# Reworking a minibinder against an aldo/keto reductase family protein

The target is an aldo/keto reductase family protein from Bacteria.

Target sequence: MTPPPPAGTITIAGKTVSRLGFGTMRLTGPGIWGDPVDRETTLSVLRQAVHTHGISHIDTSDAYGPHTVEQLVRDALYPYPEHVLIATKVGLVRPPPGQWRPLGNPFYFRACVEASIRRLRM

Starting binder, a minibinder of 77 residues: QDDDDYSRIVLDPDPTGIEFTYYRNGELSEEEKEEIILVGIDLYRAFLELKGEEAPDLSISDFRFESDGDNTYAYLR

Backbone model:
Amino acid sequence: MTPPPPAGTITIAGKTVSRLGFGTMRLTGPGIWGDPVDRETTLSVLRQAVHTHGISHIDTSDAYGPHTVEQLVRDALYPYPEHVLIATKVGLVRPPPGQWRPLGNPFYFRACVEASIRRLRM
Amino acid sequence: QDDDDYSRIVLDPDPTGIEFTYYRNGELSEEEKEEIILVGIDLYRAFLELKGEEAPDLSISDFRFESDGDNTYAYLR
Repeated sequence: MTPPPPAGTITIAGKTVSRLGFGTMRLTGPGIWGDPVDRETTLSVLRQAVHTHGISHIDTSDAYGPHTVEQLVRDALYPYPEHVLIATKVGLVRPPPGQWRPLGNPFYFRACVEASIRRLRM
Repeated sequence: QDDDDYSRIVLDPDPTGIEFTYYRNGELSEEEKEEIILVGIDLYRAFLELKGEEAPDLSISDFRFESDGDNTYAYLR
């Protein structure tokens, strides 16, 4: 049984989730680039957020890492509990060295969404 | 997607501190703020200790709250 979430619940996209969410932007450390220094620690913190503290929405992006943070979310939580919502976003690319560039071309946007779905195993 | 119609709080643990983001101003009781910050402290301590680093003693009073009219943020001081 999942512990009751602190600060209650909200509804996102028709799903009741914890009001407290877990933001994943900083999991790979400074610059939001690459892999975490300690992968197993990162996975453990994600798992504790969900299973110990009752957090049930995870905010991520294909720009974090890039891509590597979505892989961490999958590795920590898949198969996802029914009550957990993974919210990702697309439309920012990361050209080296660590840049952030918007790219809103509709065909590219759709390809990014499909890639995130595959990467997250959703 | 209707993310701007929802209130949520996002925890961003990292080695430099803890940050909470609340995308819409919602009313949080002082008790709710305390509950959220204690979770953040627990996760931050777990992050540091699993890395083999010494975790500082933190309390709710170590955090500063800011609002930009739409969002409420909590930071380490």

The binding labels used here rest on scoring the interfaces of predicted structures, so structures and outcomes alike are computed, not measured.

## Isoleucine 9 to leucine, tyrosine 22 to isoleucine, leucine 28 to phenylalanine

Predicted binding strength for this triple variant is far lower than for the starting design, which stays the working design. In that design, the binder's Ile9 sits on the first strand, pairs through its backbone with target Arg19 and Gly21, and packs against Arg19 and Leu20. Leu28, in a loop, also rests on Arg19, while Tyr22 has no steady contact. The model settles on no reliable arrangement for the variant, so its new contacts can't be read. Leucine is as greasy as isoleucine and the same size, so the contacts alone don't explain so large a drop.

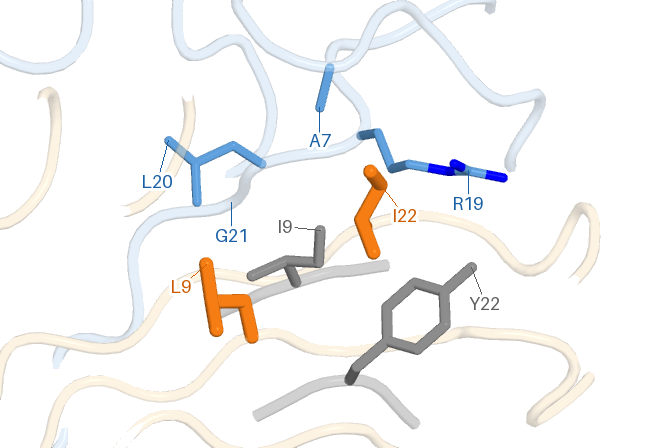
Isoleucine 9 to leucine and tyrosine 22 to isoleucine, laid onto the earlier design's pose, near target Ala7, Arg19, Leu20 and Gly21; old side chains are gray, new ones orange and target residues blue. The close-ups each come from a single predicted structure, whose polar contacts are dashed; the discussion ignores those that don't recur across predictions.

## Arginine 8 to tyrosine, isoleucine 9 to aspartate, leucine 43 to tyrosine

As a variant of the working design, this candidate is predicted to be a much weaker binder, and it is set aside. The binder's Arg8 packs on target His57 and Asp59 and forms a salt bridge with Asp59. Leu43, on the first helix, packs among Phe22, Gln48, Ala49 and His53. The variant's own pose is too uncertain to interpret. One likely problem is aspartate 9, which would put a negative charge where a greasy side chain had packed on Leu20.

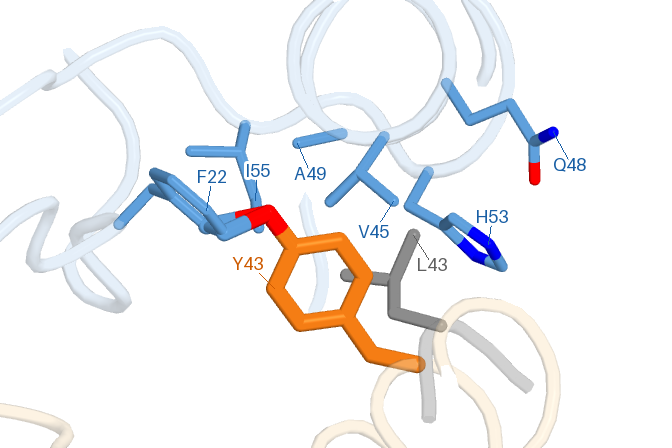
Leucine 43 to tyrosine, with target Phe22, Val45, Gln48, Ala49, His53 and Ile55.

## Valine 10 to tyrosine, leucine 11 to threonine, tyrosine 22 to glutamate

If we introduce these three replacements, the prediction is much looser binding, and the working design is unchanged. Val10 and Leu11 are neighbors on the binder's first strand: Val10 packs on target Gly23, and Leu11 pairs through its backbone with Gly21 and Gly23. Tyr22 again starts without a steady contact. No dependable pose emerges for the variant. Tyrosine is much bulkier than valine, so crowding beside Gly23 is a plausible contributor.

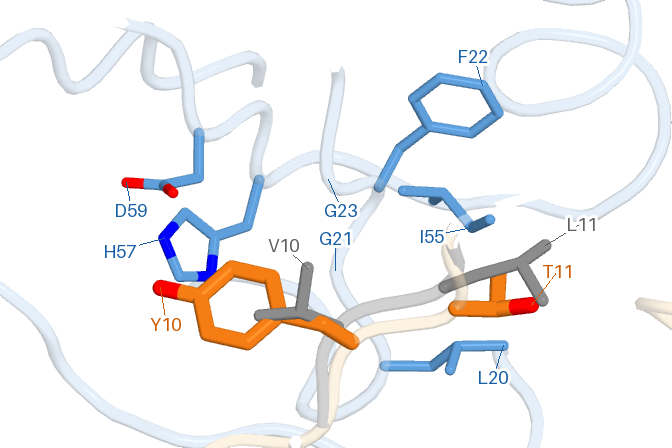
Valine 10 to tyrosine and leucine 11 to threonine, with target Leu20, Gly21, Phe22, Gly23, Ile55, His57 and Asp59.

## Isoleucine 9 to phenylalanine, isoleucine 36 to leucine

Binding strength for this double variant is predicted to be far below that of the working design, which we keep. Ile9 is the strand residue that packs on target Arg19 and Leu20; Ile36, on the binder's first helix, packs on Ala7 and Leu20. So both replacements fall around Leu20. The predicted complex is again too unsettled to show what replaces those contacts. Phenylalanine is larger than isoleucine and may not fit the same space, though the two replacements can't be separated.

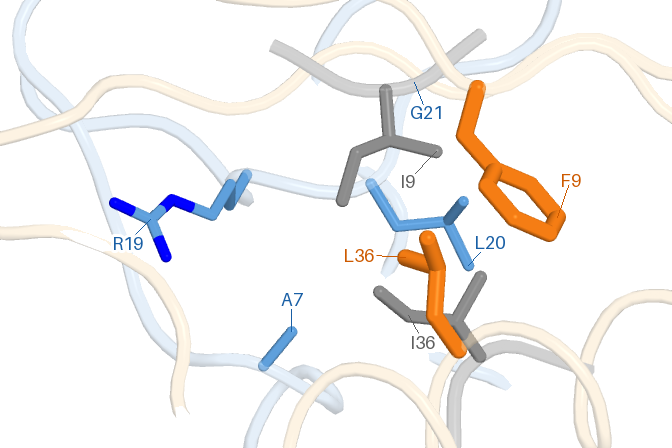
Isoleucine 9 to phenylalanine and isoleucine 36 to leucine, laid onto the earlier design's pose, with target Ala7, Arg19, Leu20 and Gly21.

## Phenylalanine 20 to tyrosine, leucine 28 to tyrosine, phenylalanine 47 to tyrosine

As a variant of the working design, this candidate is predicted to be a weaker binder, and it isn't carried forward. The new side chains themselves do well: Tyr20, on the second strand, gains packing on target Phe22, Tyr28 stays on Arg19, and Tyr47, on the helix, stays on Thr41 and Val45. But the binder shifts as a whole. Arg8 loses its salt bridge with Asp59, and Ile9 loses both its packing on Leu20 and its backbone bond with Gly21. The loss probably comes from this drift, not from poor contacts at the replaced positions.

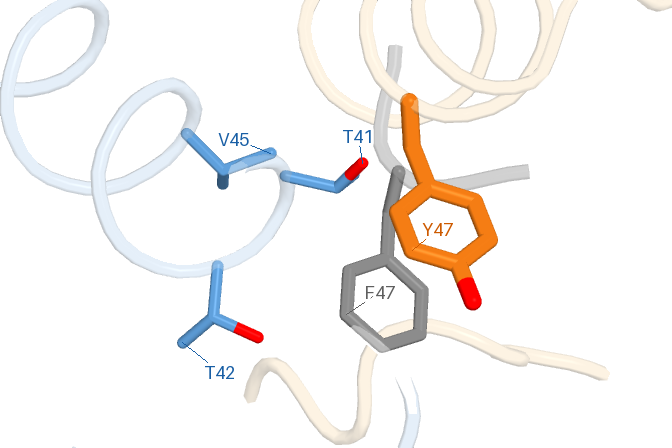
Phenylalanine 47 to tyrosine, with target Thr41, Thr42 and Val45.

## Glutamate 32 to tyrosine, isoleucine 36 to valine, alanine 46 to valine

If we introduce this trio, all on the first helix, we should expect looser binding, so the working design stands. Tyr32 keeps the packing on target Ala7 that Glu32 had. Val36 holds on to Leu20 but lets go of Ala7, and Val46 firms up a marginal contact with Gln48. The pose moves, and Lys51 loses Thr41. Valine is shorter than isoleucine, which may be why position 36 no longer reaches both of its partners.

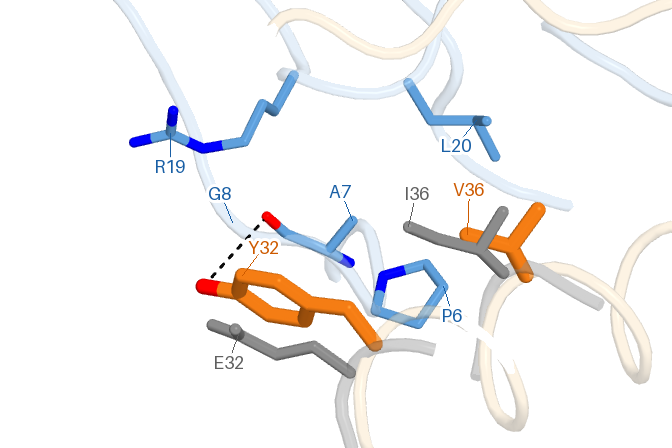
Glutamate 32 to tyrosine and isoleucine 36 to valine, with target Pro6, Ala7, Gly8, Arg19 and Leu20.

## Leucine 11 to alanine, tyrosine 23 to phenylalanine, glutamate 32 to lysine

Predicted binding strength for this variant is lower than for the working design, which remains in place. Phe23, on the second strand, gains a great deal: packing on target Ile10, Ile12, Arg19 and His57, and backbone hydrogen bonds to Arg19. Glu19 and Phe20 pick up contacts with Gly23 and Ile55, and Lys32 stays on Ala7. Against that, Ala11 has no steady contact left, Arg8 loses Asp59, and Ile9 loses Leu20 and Gly21. The second strand seems to gain at the first strand's expense, and alanine offers little greasy surface to hold the original position.

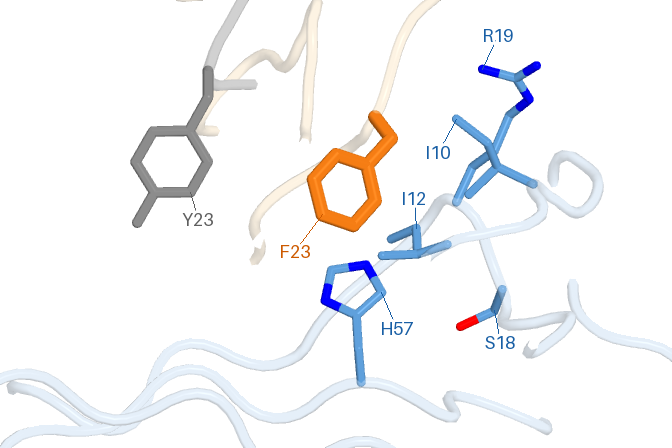
Tyrosine 23 to phenylalanine, with the old binder laid onto the new pose, near target Ile10, Ile12, Ser18, Arg19 and His57.

## Glutamate 27 to tyrosine, leucine 43 to arginine

As a variant of the working design, this pair is predicted to bind the target far more weakly, and it is dropped. Glu27, in a loop, makes only a marginal contact with target Arg19. Leu43 is much more engaged, packing on Phe22, Gln48, Ala49 and His53. The variant has no pose firm enough to read. Arginine brings a positive charge to a spot that held a greasy side chain, a likely cost next to Phe22 and Ala49.

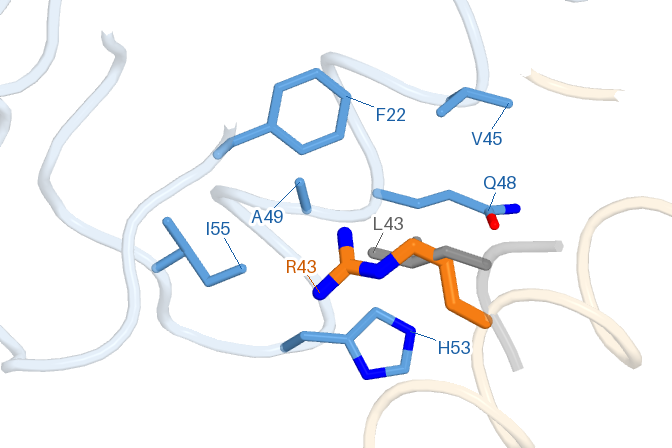
Leucine 43 to arginine, with target Phe22, Val45, Gln48, Ala49, His53 and Ile55.

## Leucine 28 to alanine, aspartate 42 to valine, leucine 50 to phenylalanine

If we introduce these replacements, the predicted result is much looser binding, and nothing is carried over. In the working design Leu28 packs on target Arg19, Asp42 on His53, and Leu50 on Thr41; the last two lie on the binder's first helix. The variant's placement is unresolved. Valine removes a negative charge beside a histidine, which can carry a positive one, so that may be part of the loss.

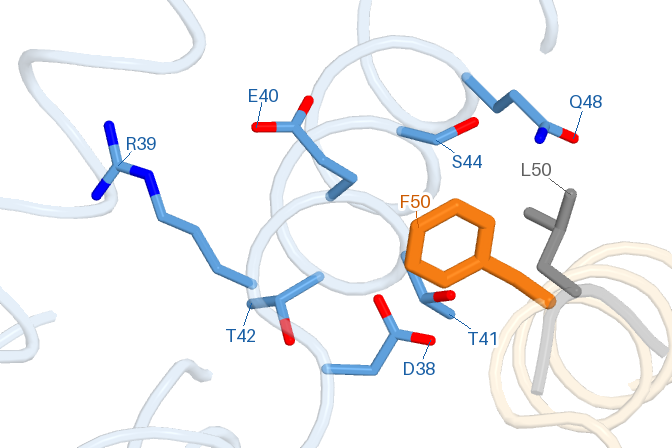
Leucine 50 to phenylalanine, laid onto the earlier design's pose, with target Asp38, Arg39, Glu40, Thr41, Thr42, Ser44 and Gln48.

## Threonine 16 to tryptophan, alanine 46 to tyrosine

Binding strength for this double variant is predicted to be about level with the working design, so the working design is retained. Trp16, in a loop, touches nothing steadily, just like the threonine before it. Tyr46, on the helix, packs on target Ser44, Val45 and Gln48, where alanine made only slight contact. With a shift in pose, Asp42 gains a hydrogen bond to His53, but Glu32 loses Ala7 and the binder's Arg24 comes close to target Arg19. Two positive charges near each other are unfavorable, which may help cancel the gains.

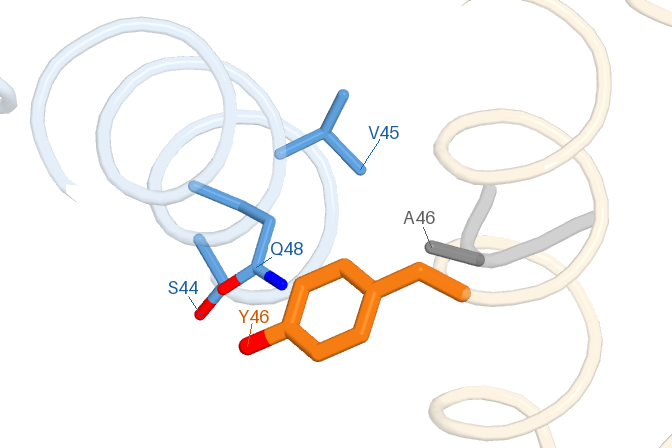
Alanine 46 to tyrosine, with target Ser44, Val45 and Gln48.

## Isoleucine 9 to valine, glycine 26 to isoleucine

As a variant of the working design, this candidate is predicted to be a much stronger binder, and both replacements are carried forward. Val9 keeps the backbone pairing with target Arg19 and Gly21 and the packing on Leu20, giving up only its packing on Arg19. Ile26, in a loop, now packs on Arg19, where glycine had no steady contact. Leu11 also gains Leu20, and Glu19 gains Arg26. Some helix contacts go: Glu35 with Ala7, Val39 with Pro6, Lys51 with Thr41. Isoleucine 26 adds greasy surface where glycine had no side chain, a plausible benefit, but the pair was not tested apart.

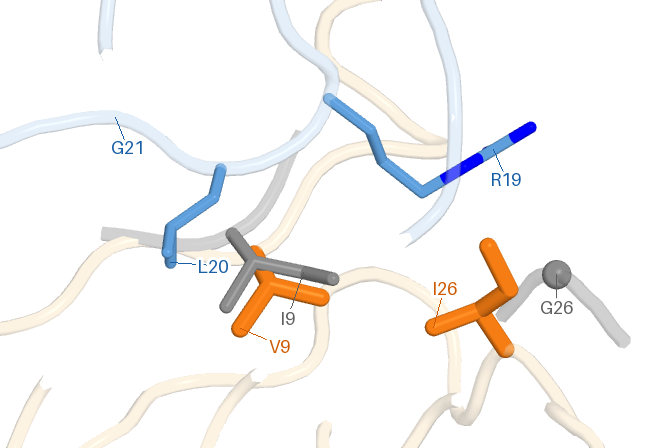
Isoleucine 9 to valine and glycine 26 to isoleucine, with target Arg19, Leu20 and Gly21.

## Glutamate 32 to tyrosine, aspartate 42 to asparagine

If we introduce these two helix replacements into the new working design, the prediction is much looser binding, and they are not kept. Glu32 packs on target Ala7 and Asp42 on His53. The variant's pose can't be trusted, so their successors' contacts are unknown. Asparagine is close to aspartate in size but uncharged, so losing the negative charge near His53 may matter.

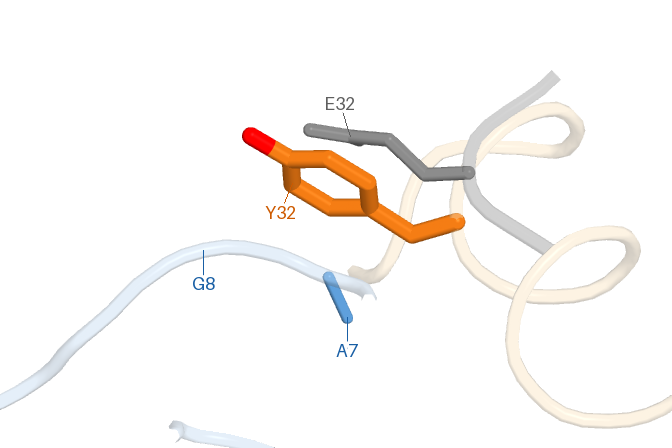
Glutamate 32 to tyrosine, with target Ala7 and Gly8.

## Serine 7 to asparagine, arginine 8 to alanine

Predicted binding strength for this variant is far lower than for the working design, which stays. Ser7 and Arg8 lie in the loop before the first strand. Ser7 bonds through its backbone to target Arg19; Arg8 packs on His57 and bridges to Asp59. After replacement, neither position has a steady contact. The pose shifts, Leu11 loses Leu20 and Phe22, and Asp14 loses its salt bridge with Arg26. New contacts from Val39 to Pro6 and Asp42 to His53 don't make up for this. Alanine is short and uncharged, so it likely has little to offer in arginine's place.

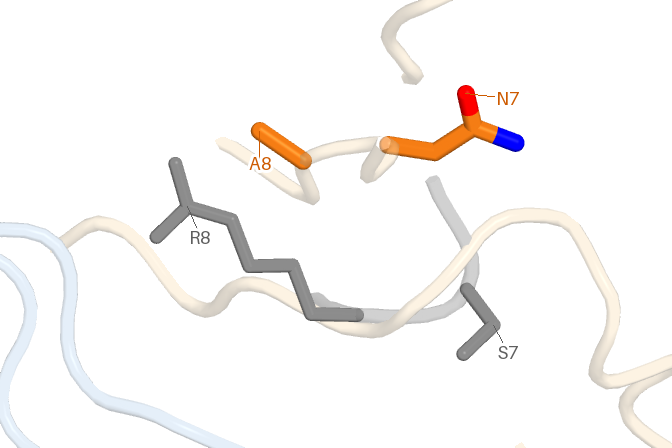
Arginine 8 to alanine and serine 7 to asparagine, with the old binder laid onto the new pose; no target residue is close enough to be drawn.

## Serine 7 to glutamate, arginine 8 to isoleucine, aspartate 12 to asparagine

As a variant of the working design, this candidate is predicted to be a stronger binder, and all three replacements are carried forward. Glu7 keeps the backbone bond to target Arg19, and Asn12 keeps the packing on Gly23 and Arg26. Ile8 gives up His57 and the salt bridge with Asp59 but packs on Ile10 and Arg19. Nearby, Gln1 gains Ile12, and Asp3 gains a hydrogen bond to His57, though it sits close to the like-charged Asp59. Greasy contact between Ile8 and Ile10 may repay the lost salt bridge; the three replacements can't be credited separately.

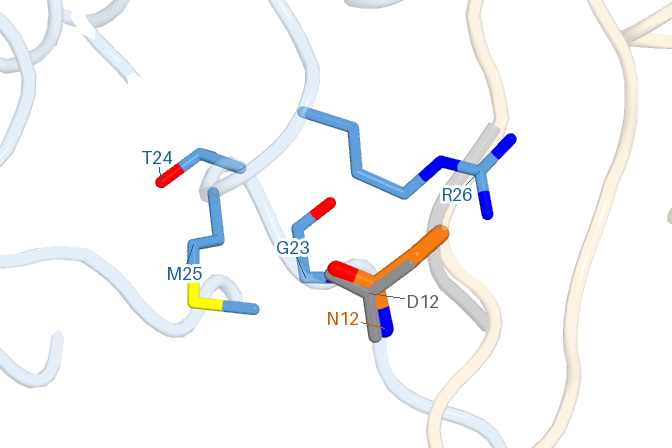
Aspartate 12 to asparagine, with target Gly23, Thr24, Met25 and Arg26.

## Aspartate 3 to leucine, valine 10 to isoleucine, glycine 17 to isoleucine

If we introduce this trio, the prediction is much looser binding, so the working design is unchanged. Leu3, in the leading loop, packs on target Ile12 and Ala87 but loses the hydrogen bond to His57. Ile10 packs on Gly21, while Ile17 finds no steady partner. Val39 gains Pro6, but Gln1 loses Ile12 and Leu11 loses both Leu20 and Phe22. Leucine's side chain can't hydrogen bond, which fits the loss at His57.

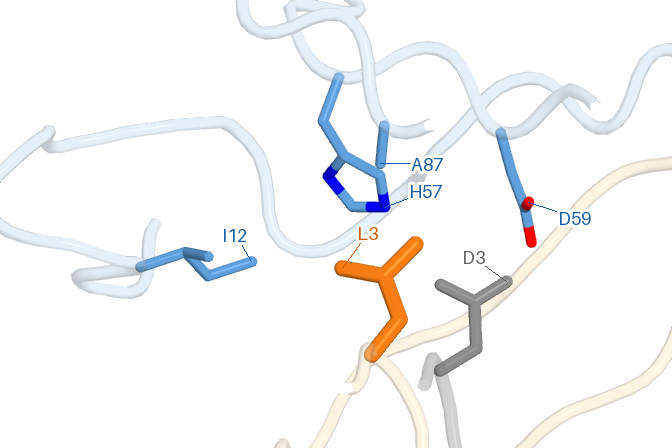
Aspartate 3 to leucine, with target Ile12, His57, Asp59 and Ala87.

## Aspartate 3 to leucine, arginine 64 to valine

Binding strength for this double variant is predicted to be far lower than for the working design, and neither replacement is kept. Leu3 packs on target Ile12, Asp59 and Ala87, again without the bond to His57. Position 64, on the third strand, has no steady contact before or after. Ile8 gains His57, but Gln1 loses Ile12, Leu11 loses Phe22, and Asn12 loses Arg26. Here too, extra greasy contact from leucine doesn't seem to replace what the polar aspartate provided.

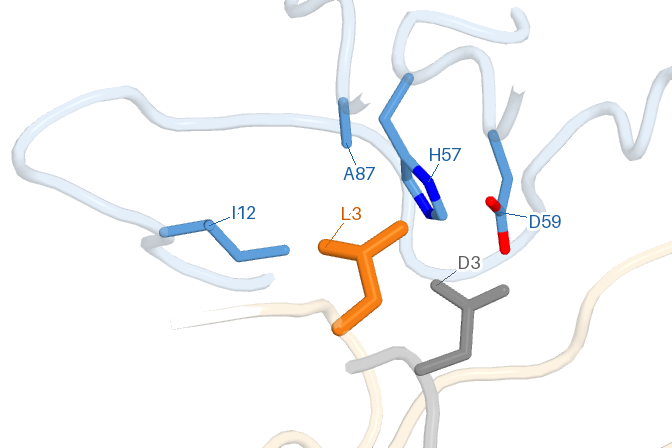
Aspartate 3 to leucine, with target Ile12, His57, Asp59 and Ala87.

## The overall best design

The best design combines serine 7 to glutamate, arginine 8 to isoleucine, isoleucine 9 to valine, aspartate 12 to asparagine and glycine 26 to isoleucine. It is predicted to bind far more strongly than the starting binder.

Final binder sequence: QDDDDYEIVVLNPDPTGIEFTYYRNIELSEEEKEEIILVGIDLYRAFLELKGEEAPDLSISDFRFESDGDNTYAYLR

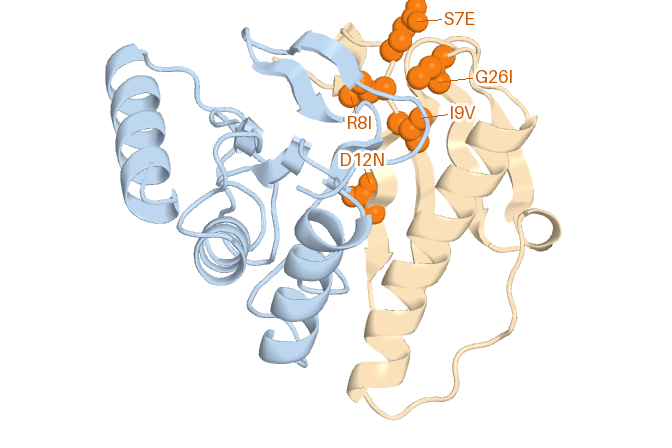
The whole final complex, with the target pale blue, the binder pale orange, and side chains that differ from the start as orange spheres.

## What this target wants from a binder

The predictions favor a first strand that pairs with target Arg19, Gly21 and Gly23 while laying greasy side chains on Leu20 and Phe22. Valine is the best choice seen at position 9; leucine, phenylalanine and aspartate all appear in much weaker candidates, though never alone. Leucine is favored at 11, where threonine and alanine both came with losses. At position 10, neither tyrosine nor isoleucine accompanied an improvement.

The first helix needs a greasy face. Leu43 belongs among Phe22, Val45, Gln48, Ala49 and His53, and tyrosine or arginine there is best avoided. Ile36 suits Pro6 and Leu20 better than leucine or valine seems to, and Phe47 and Leu50 cover Thr41. Keep aspartate at 42, beside His53: valine and asparagine both came with large predicted losses. Position 46 looks more tolerant, since tyrosine was part of a candidate that held level.

Charge helps where it has a partner. In the final design, Asp14 and Glu19 both form salt bridges with Arg26. Asp3 bonds to His57, and leucine there came with a large loss in two different combinations. At position 8, a greasy isoleucine beside Ile10 can stand in for an arginine paired with Asp59, but alanine looks like a poor substitute for either.

Finally, avoid judging a replacement only by its own new contacts. Several weaker candidates gained packing at the changed position while the first strand lost its hold elsewhere. Since most replacements were tried together, these are preferences to test one at a time.